# Mutating a minibinder against AP complex subunit sigma

The target is the eukaryotic AP complex subunit sigma.

Target sequence: MRFMLLFSRQGKLRLQKWFTSMSDREKKKIIRDMTTMVLARQPRSCNFMQWKDLKIVYKRYASLYFCLGVESQENELLALEIIHRYVELLDKYFGNVCELDIIFNFEKAYFILDEFSLNVSVWLMLPALPVGSWLCA

Starting minibinder: GKESKEIKNSSKMLKFTKVLKSGDVNKIIKEIKKLQKNKSIIQQYPFVKKTLKESLKVLKKDKSKKALEKVIKSFDKAADNN

Predicted complex (target, then binder):
């Protein structure tokens, strides 16, 4: 995994996590390119894109886009499951998680992602749980 | 310090979003009034100021489930535009 980005339908960044060392210039370019490319996609487009040497996996949950950049050798279906597991953790913590929870409690959302990313293989072995009504809309 | 205050304000907003999700209109009104008076919360989250004021006006006049759904949508829209 290289990065996880959360952004709104208007392209406003809500959360960023970088799993590899990058310059601020590289981070800004990635953010701009991801928001531009993902938001330009047709609503029924597949959840996978190519960007340079990376696989880009994204999914929209109501008003939020979850965008995960992974290495070309990584499994993009597994990356999509990683996104869903993170959303399940957010929903478990916040209860019927919504964008307001992320905006008001950015530091907690980041902490959950940080903890999740340290143990992702363990989280993937757990049964999938239904998410709240906000994310199912 | 400043970071401690921001964390306390975030916890107050977690309480507010849980109260919104509860659907208890009278409790929601009480929480909106508290947030409007908290200068540090409004300073930290300026985008909610207008929506708090408008939502309070709506819920004081109409405590129906439909009015509450409109209020919840207005907060979602304010967040989406921030």
């Amino acid at each position: 995994m290289r990065f996880m980005l959360l952004f709104s339908r208007q392209g406003k960044l809500r959360l960023q996590k970088w799993f590899t060392s990058m310059s601020d210039r590289e981070k800004k370019k990635i953010i701009r390119d991801m928001t531009t490319m993902v938001l330009a996609r047709q609503p029924r487009s597949c959840n996978f894109m190519q960007w340079k040497d990376l696989k880009i996996v994204y999914k929209r949950y109501a008003s939020l886009y979850f965008c995960l950049g992974v290495e070309s050798q990584e499994n993009e279906l597994l990356a999509l499951e990683i996104i869903h597991r993170y959303v399940e953790l957010l929903d478990k913590y916040f209860g019927n998680v919504c964008e307001l929870d992320i905006i008001f409690n950015f530091e907690k959302a980041y902490f959950i992602l940080d903890e999740f990313s340290l143990n992702v293989s363990v989280w993937l072995m757990l049964p999938a749980l239904p998410v709240g009504s906000w994310l199912c809309a | 310090g400043k970071e401690s205050k921001e964390i306390k304000n975030s916890s107050k907003m977690l309480k507010f979003t849980k109260v919104l999700k509860s659907g208890d209109v009278n409790k929601i009104i009480k929480e909106i009034k508290k947030l409007q008076k908290n200068k540090s919360i409004i300073q930290q989250y300026p985008f909610v100021k207008k929506t708090l004021k408008e939502s309070l006006k709506v819920l004081k006049k109409d405590k129906s489930k439909k009015a509450l759904e409109k209020v919840i949508k207005s907060f979602d829209k304010a967040a989406d535009n921030n």

All structures and binding effects here are computed estimates, which experiments would have to confirm.

## T17V, A79V and D80S

In the binder's first helix, T17 hydrogen-bonds to target D101 and rests against F104. In its fifth helix, A79 touches target L100 and bonds through its backbone to R14, while D80 sits near the target's similarly charged E99.

This candidate is predicted to bind far worse, and it has no reliable placement on the target. Valine lacks threonine's hydroxyl and is bulkier than alanine, but neither difference can be singled out as the cause.

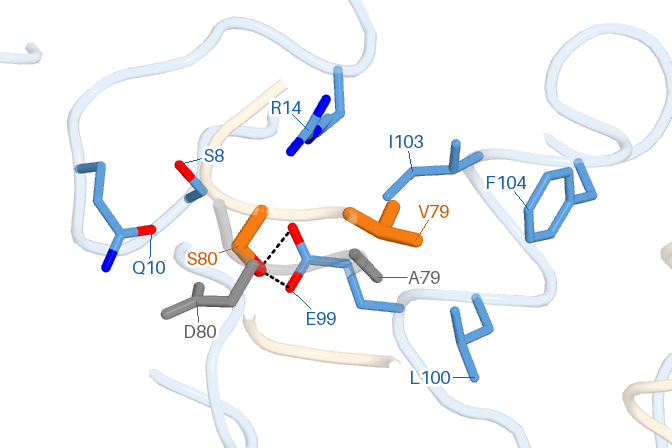
D80S and A79V near target R14, E99 and L100, with old side chains in gray, new ones in orange and target residues in blue. In every panel, a dashed line is a polar contact in that particular model; only those that persist from model to model count as bonds in the text.

## K21F, F47L and D80E

K21, in the first helix, forms a salt bridge with target D101 and hydrogen-bonds to the backbone of F94, G95 and N96. F47, in the fourth helix, lies against target I103 and F104. D80 neighbors target E99.

Computed binding goes down sharply, leaving the bound arrangement uncertain. Phenylalanine cannot supply lysine's charge or hydrogen bonds, which may account for part of the loss.

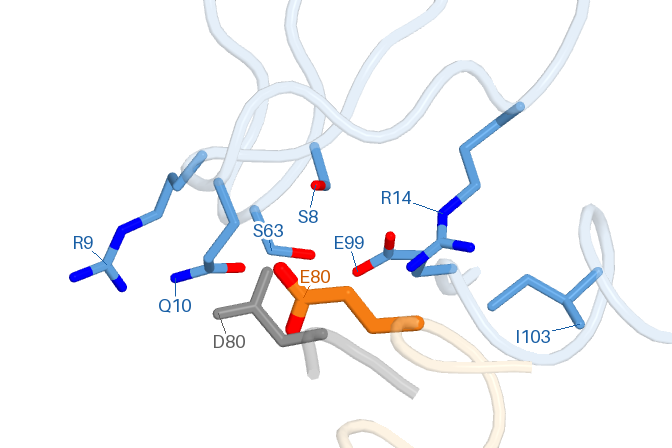
D80E laid onto the earlier design's pose, near target Q10, R14 and E99.

## I7R

I7, in the binder's first helix, only grazes target E107.

With arginine here, predicted binding is improved, and this candidate becomes the best design so far. R7 makes no consistent contact in this structure, so contacts do not explain the gain. A positive charge may simply suit the neighborhood of acidic E107.

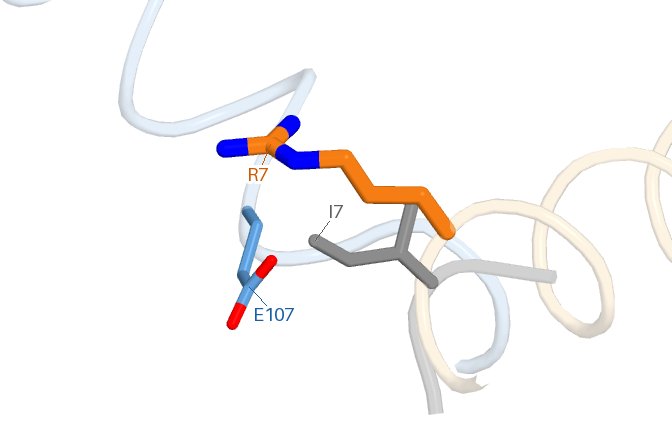
I7R beside target E107.

## M13L, F47N and A79G

M13, in the first helix, and F47 both lean on target F104, with F47 also reaching I103. The backbone of A79 bonds to target R14.

Predicted affinity falls steeply from that of the I7R design, and no dependable complex emerges. Polar asparagine is probably a poor partner for the target's hydrophobic side chains, and glycine may loosen the fifth helix.

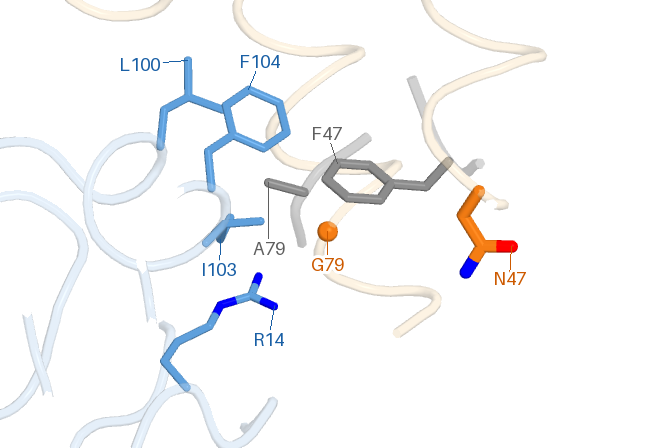
A79G and F47N with target R14, L100, I103 and F104.

## S10A, T17E and F47Y

S10, in the first helix, hydrogen-bonds to the backbone of target F104 and uses its own backbone to bond to N105. T17 meets target D101 and F104, and F47 covers target I103 and F104.

The candidate is expected to be a much weaker binder, with no clear position on the target. One plausible contributor is repulsion between the new glutamate and target D101.

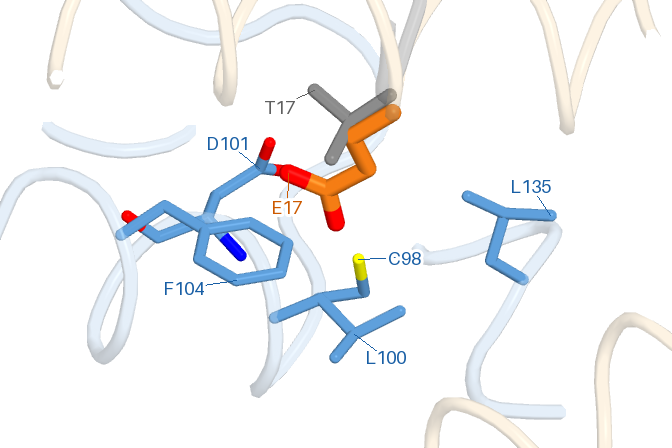
T17E overlaid on the earlier design's pose, near target L100, D101 and F104.

## E6H, K21I and Y45L

E6, in the first helix, lies near target E107, another negative charge. K21 engages target G95, N96 and D101. The binder's loop residue Y45 presses against target F104 and hydrogen-bonds to its backbone.

Predicted binding is greatly reduced, and the new contacts cannot be assigned. Any relief of repulsion at position 6 may be outweighed by losing the lysine's polar bonds or the loop's aromatic ring.

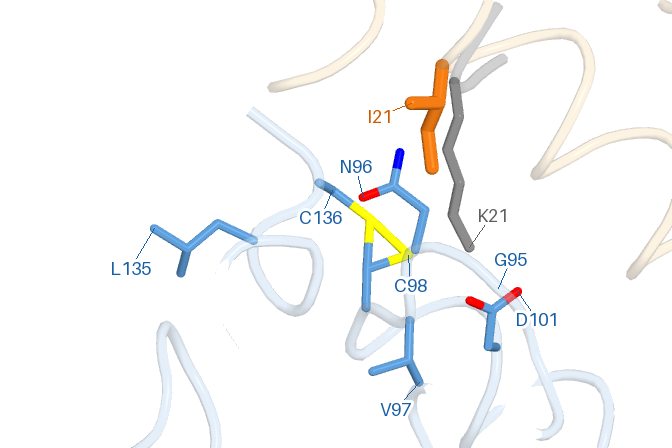
K21I beside target G95, N96 and D101.

## T17L

This mutation replaces only T17, with its hydrogen bond to target D101 and its contact with F104.

The candidate is predicted to bind worse, and its placement is uncertain. In this sequence, leucine apparently does not gain enough packing to make up for the missing hydroxyl.

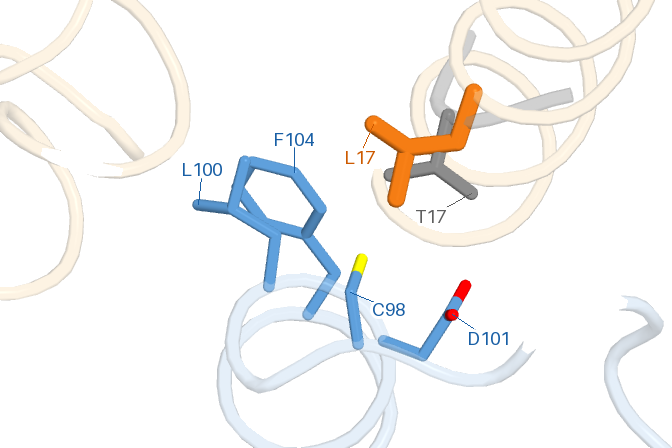
T17L among target C98, L100, D101 and F104.

## T17I, F47R and V48L

T17, F47 and the fourth-helix residue V48 all touch target F104. T17 also bonds to target D101, and F47 reaches target I103.

Computed binding drops a long way, with no trustworthy complex to inspect. Arginine puts a charge where the target offers hydrophobic surface, a likely cost, though the other mutations could also disturb the fit.

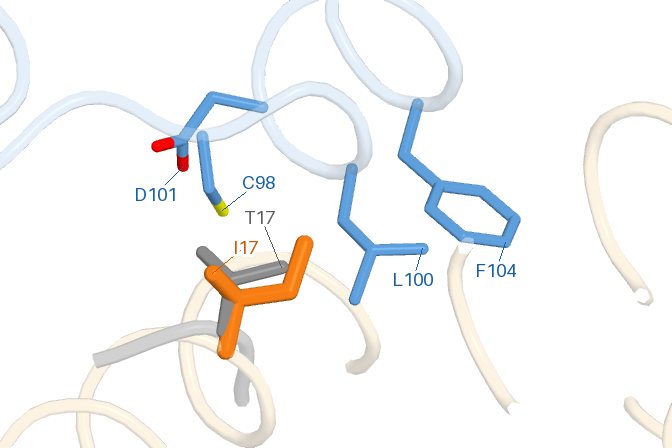
T17I near target L100, D101 and F104.

## K18V, L20Y and F47I

In the first helix, K18 brushes target F94 and L20 just reaches target L100. F47 sits more firmly against target I103 and F104.

This candidate is predicted to bind much worse and finds no convincing docked position. Isoleucine is hydrophobic, but it may not reproduce the broad face of F47. Tyrosine at position 20 could also crowd its neighbors.

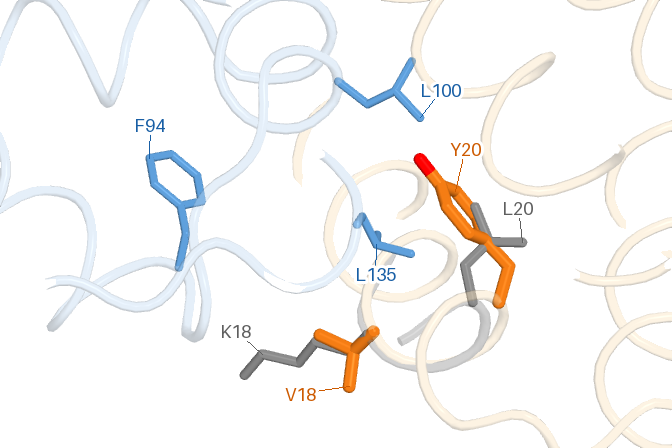
K18V and L20Y laid onto the earlier design's pose, with target F94, L100 and L135.

## S11T, K21L and A79L

S11, in the first helix, lightly touches target N105. K21 bonds to target G95, N96 and D101, and the A79 backbone bonds to target R14.

Predicted affinity falls heavily, and the interface is unresolved. Phenylalanine, isoleucine and leucine at position 21 have now all accompanied large losses. That suggests the lysine's charged tip matters, although each came with other mutations.

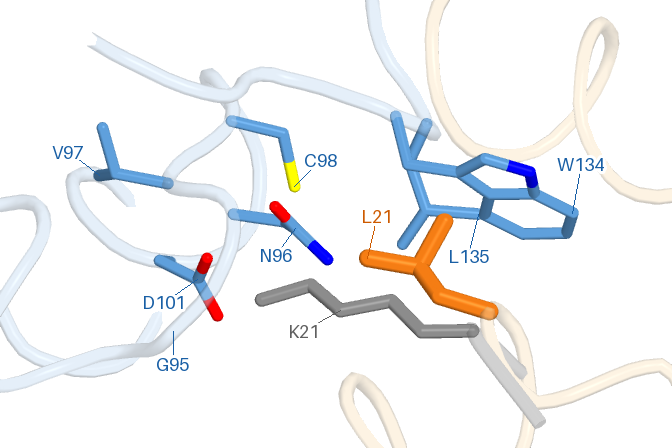
K21L overlaid on the earlier design's pose, near target G95, N96 and D101.

## S10G, Y45Q and D80I

S10 and Y45 both hydrogen-bond to the backbone of target F104. In the best design so far, D80 touches target Q10 and forms a salt bridge with R14, while remaining close to E99.

Predicted binding is reduced. G10 keeps a backbone bond to target N105, Q45 lies against target I103 and F104, and I80 meets target S63. Both hydrogen bonds to F104 disappear. Binder T17 and F47 also leave F104 and pack against target D101 and L100, respectively. Although binder I41 gains contact with F104, a looser grip on that residue may explain the decline.

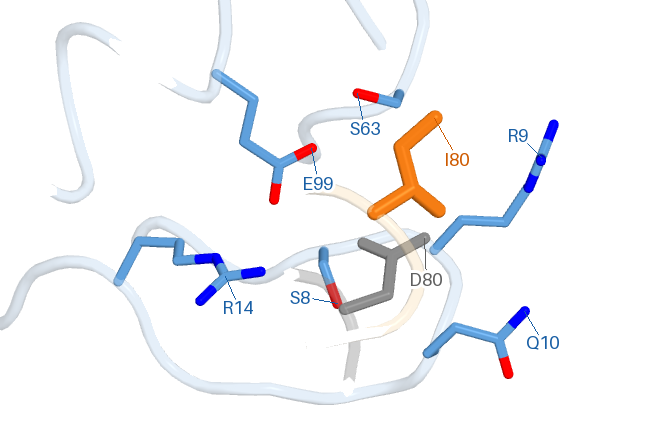
D80I near target Q10, R14, S63 and E99.

## Y45R

The only residue changed here is Y45, which rests on target F104 and bonds to its backbone.

The result is expected to be a far weaker binder, with no well-defined bound structure. This loss belongs to a single mutation. A flexible, charged arginine is probably a poor substitute for an aromatic ring beside the target's phenylalanine.

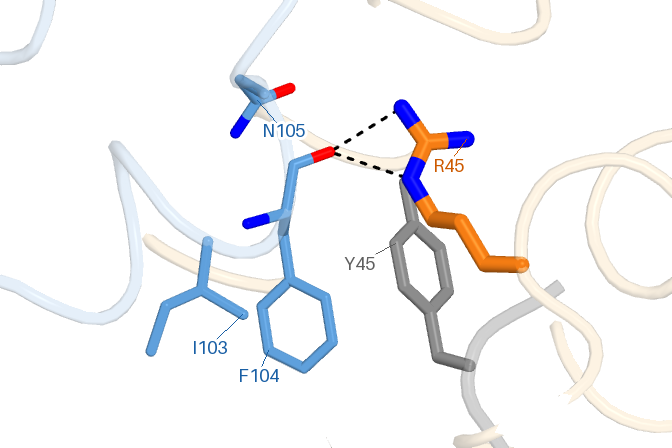
Y45R beside target I103, F104 and N105.

## L20F, F47L and N82F

L20 makes glancing contact with target L100, and F47 packs against target I103 and F104. N82, at the binder's tail, skims target K12 and R14.

Computed binding goes down markedly, and the new contacts are uncertain. Leucine at position 47 again accompanies a large loss, hinting that shape matters there as well as hydrophobicity. The added phenylalanines may contribute too.

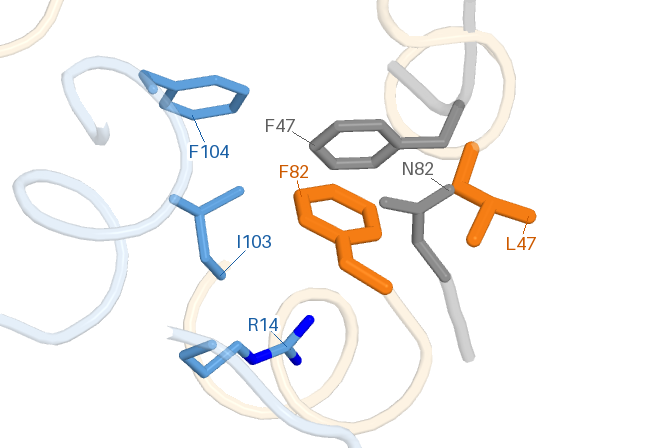
N82F and F47L with target R14, I103 and F104.

## Y45F, S74A and D80S

Y45 offers target F104 both packing and a hydrogen bond. S74, in the fifth helix, has no regular target partner. D80 touches target Q10, pairs with R14 and lies near E99.

Predicted affinity rises substantially, and these mutations join I7R in the best design so far. F45 still packs against target F104, so the tyrosine's hydrogen bond appears dispensable. A74 stays off the interface, S80 only grazes target S8, Q10, K12, R14 and E99, and the backbone of binder N81 gains a bond to target K12. Keeping the ring while removing a negative charge near E99 may help, but the mutations' effects cannot be separated.

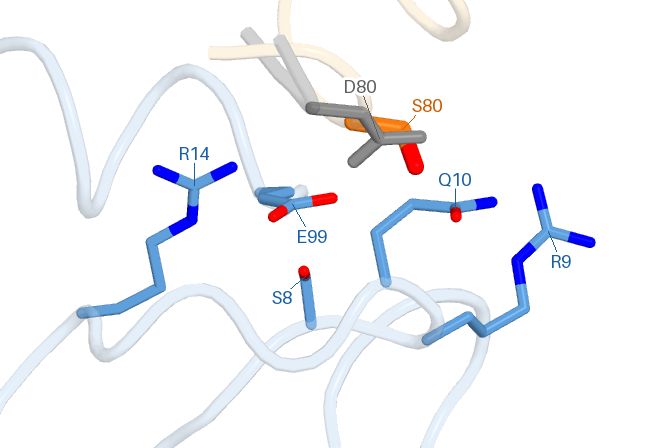
D80S near target S8, Q10, R14 and E99.

## K5I, F16W and N38D

K5 and F16 lie in the binder's first helix and N38 in a loop. None consistently touches the target.

The candidate is predicted to bind worse than the best design so far. W16 just reaches target F104, I5 and D38 find no partners, and binder N81 loses its bond to target K12. The cause may be indirect, such as a shift in the binder's own packing.

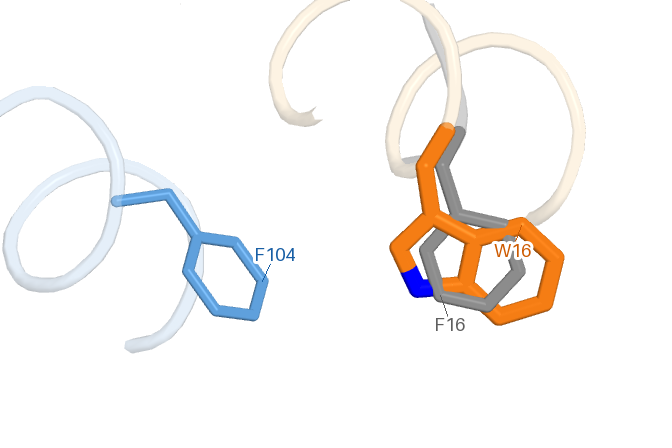
F16W beside target F104.

## K60Q

K60 sits in the fourth helix, without lasting contact with the target.

Predicted binding is essentially unchanged, and the mutation is not carried forward. Q60 also stays clear of the target, so this exchange of polar side chains probably matters little to the interface.

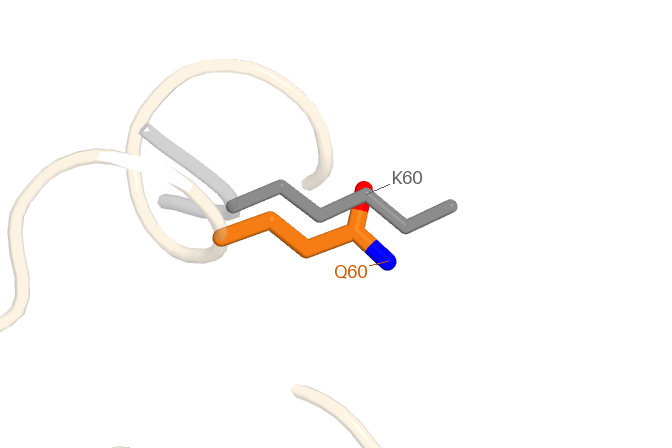
K60Q, with no target residue close enough to draw.

## R7A, S10K and F47Y

In the best design so far, R7 now forms a salt bridge with target E107. S10 bonds to target F104 and N105, and F47 contacts target I103 and F104.

Computed binding falls sharply, and the binder cannot be placed reliably. Alanine cannot keep the salt bridge, lysine may be too long for the serine's site, and tyrosine brings a hydroxyl to a hydrophobic contact. Any of these could contribute.

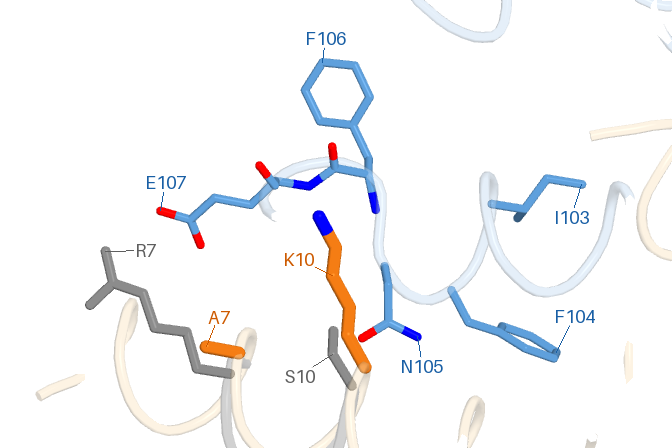
S10K and R7A laid onto the earlier design's pose, near target F104, N105 and E107.

## E3K, L14M and T17L

All three positions lie in the first helix. E3 has no stable target contact, L14 rests on target F94, and T17 bonds to target D101 and touches F104.

This candidate is expected to be a stronger binder, and its mutations are kept. K3 brushes target E107, M14 spans target Y93 and F94, and L17 fits against target L100, D101 and F104. Binder F75 regains contact with target L100, and the N82 backbone again bonds to target K12.

T17L reduced predicted binding when tried alone in an earlier sequence, so its effect may depend on neighbors such as M14 or F45. Broader packing may now offset the lost hydrogen bond, or the other mutations may supply the gain.

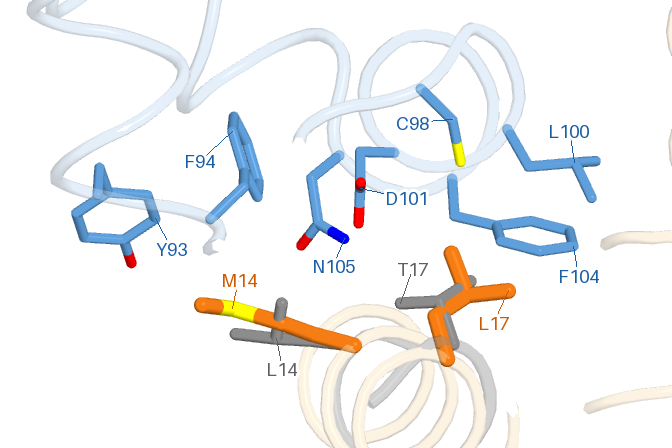
T17L and L14M with target Y93, F94, L100, D101 and F104.

## The final design: E3K, I7R, L14M, T17L, Y45F, S74A and D80S

The last candidate is the best overall. It is predicted to bind far better than the starting design, and its interface is modelled with confidence.

Final sequence: GKKSKERKNSSKMMKFLKVLKSGDVNKIIKEIKKLQKNKSIIQQFPFVKKTLKESLKVLKKDKSKKALEKVIKAFDKAASNN

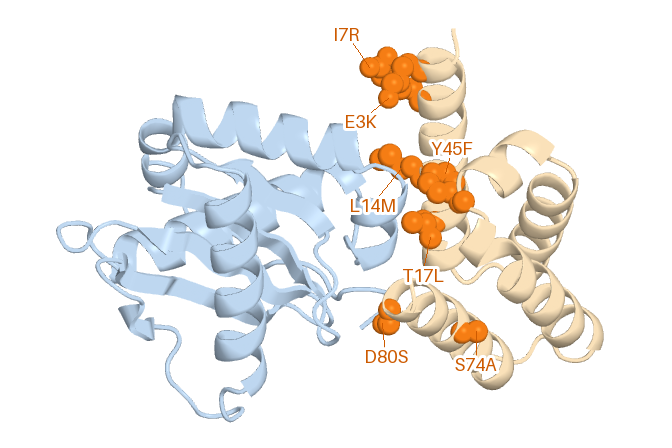
The whole final complex, with the target in pale blue, the binder in pale orange and side chains that differ from the start as orange spheres.

## What this target wants from a binder

The predictions favor a hydrophobic cradle around target F104, built from binder M13, L17, F45, F47 and V48. This surface extends to target L100 through L17, F47, F75 and A79, and to target Y93 and F94 through M14. An aromatic ring suits position 45, with no apparent need for a hydroxyl. Phenylalanine is the safest choice at 47: every candidate replacing it has far weaker predicted binding, though none changes it alone. Position 17 accommodates threonine or, in a suitable context, leucine.

Around that core, the predictions favor matched polar partners. Lysine at 21 reaches target D101 and the backbone of G95 and N96, serine at 10 bonds to the backbone of target F104, and arginine at 7 pairs with target E107. Near the binder's tail, the backbones of A79 and N82 bond to target R14 and K12, and a small, neutral serine at 80 is part of the largest predicted gain.

The predictions argue against arginine at 45 and, with less certainty about individual causes, against replacing F47, putting hydrophobic residues at 21, giving up S10 or A79, or placing an acid at 17 beside target D101.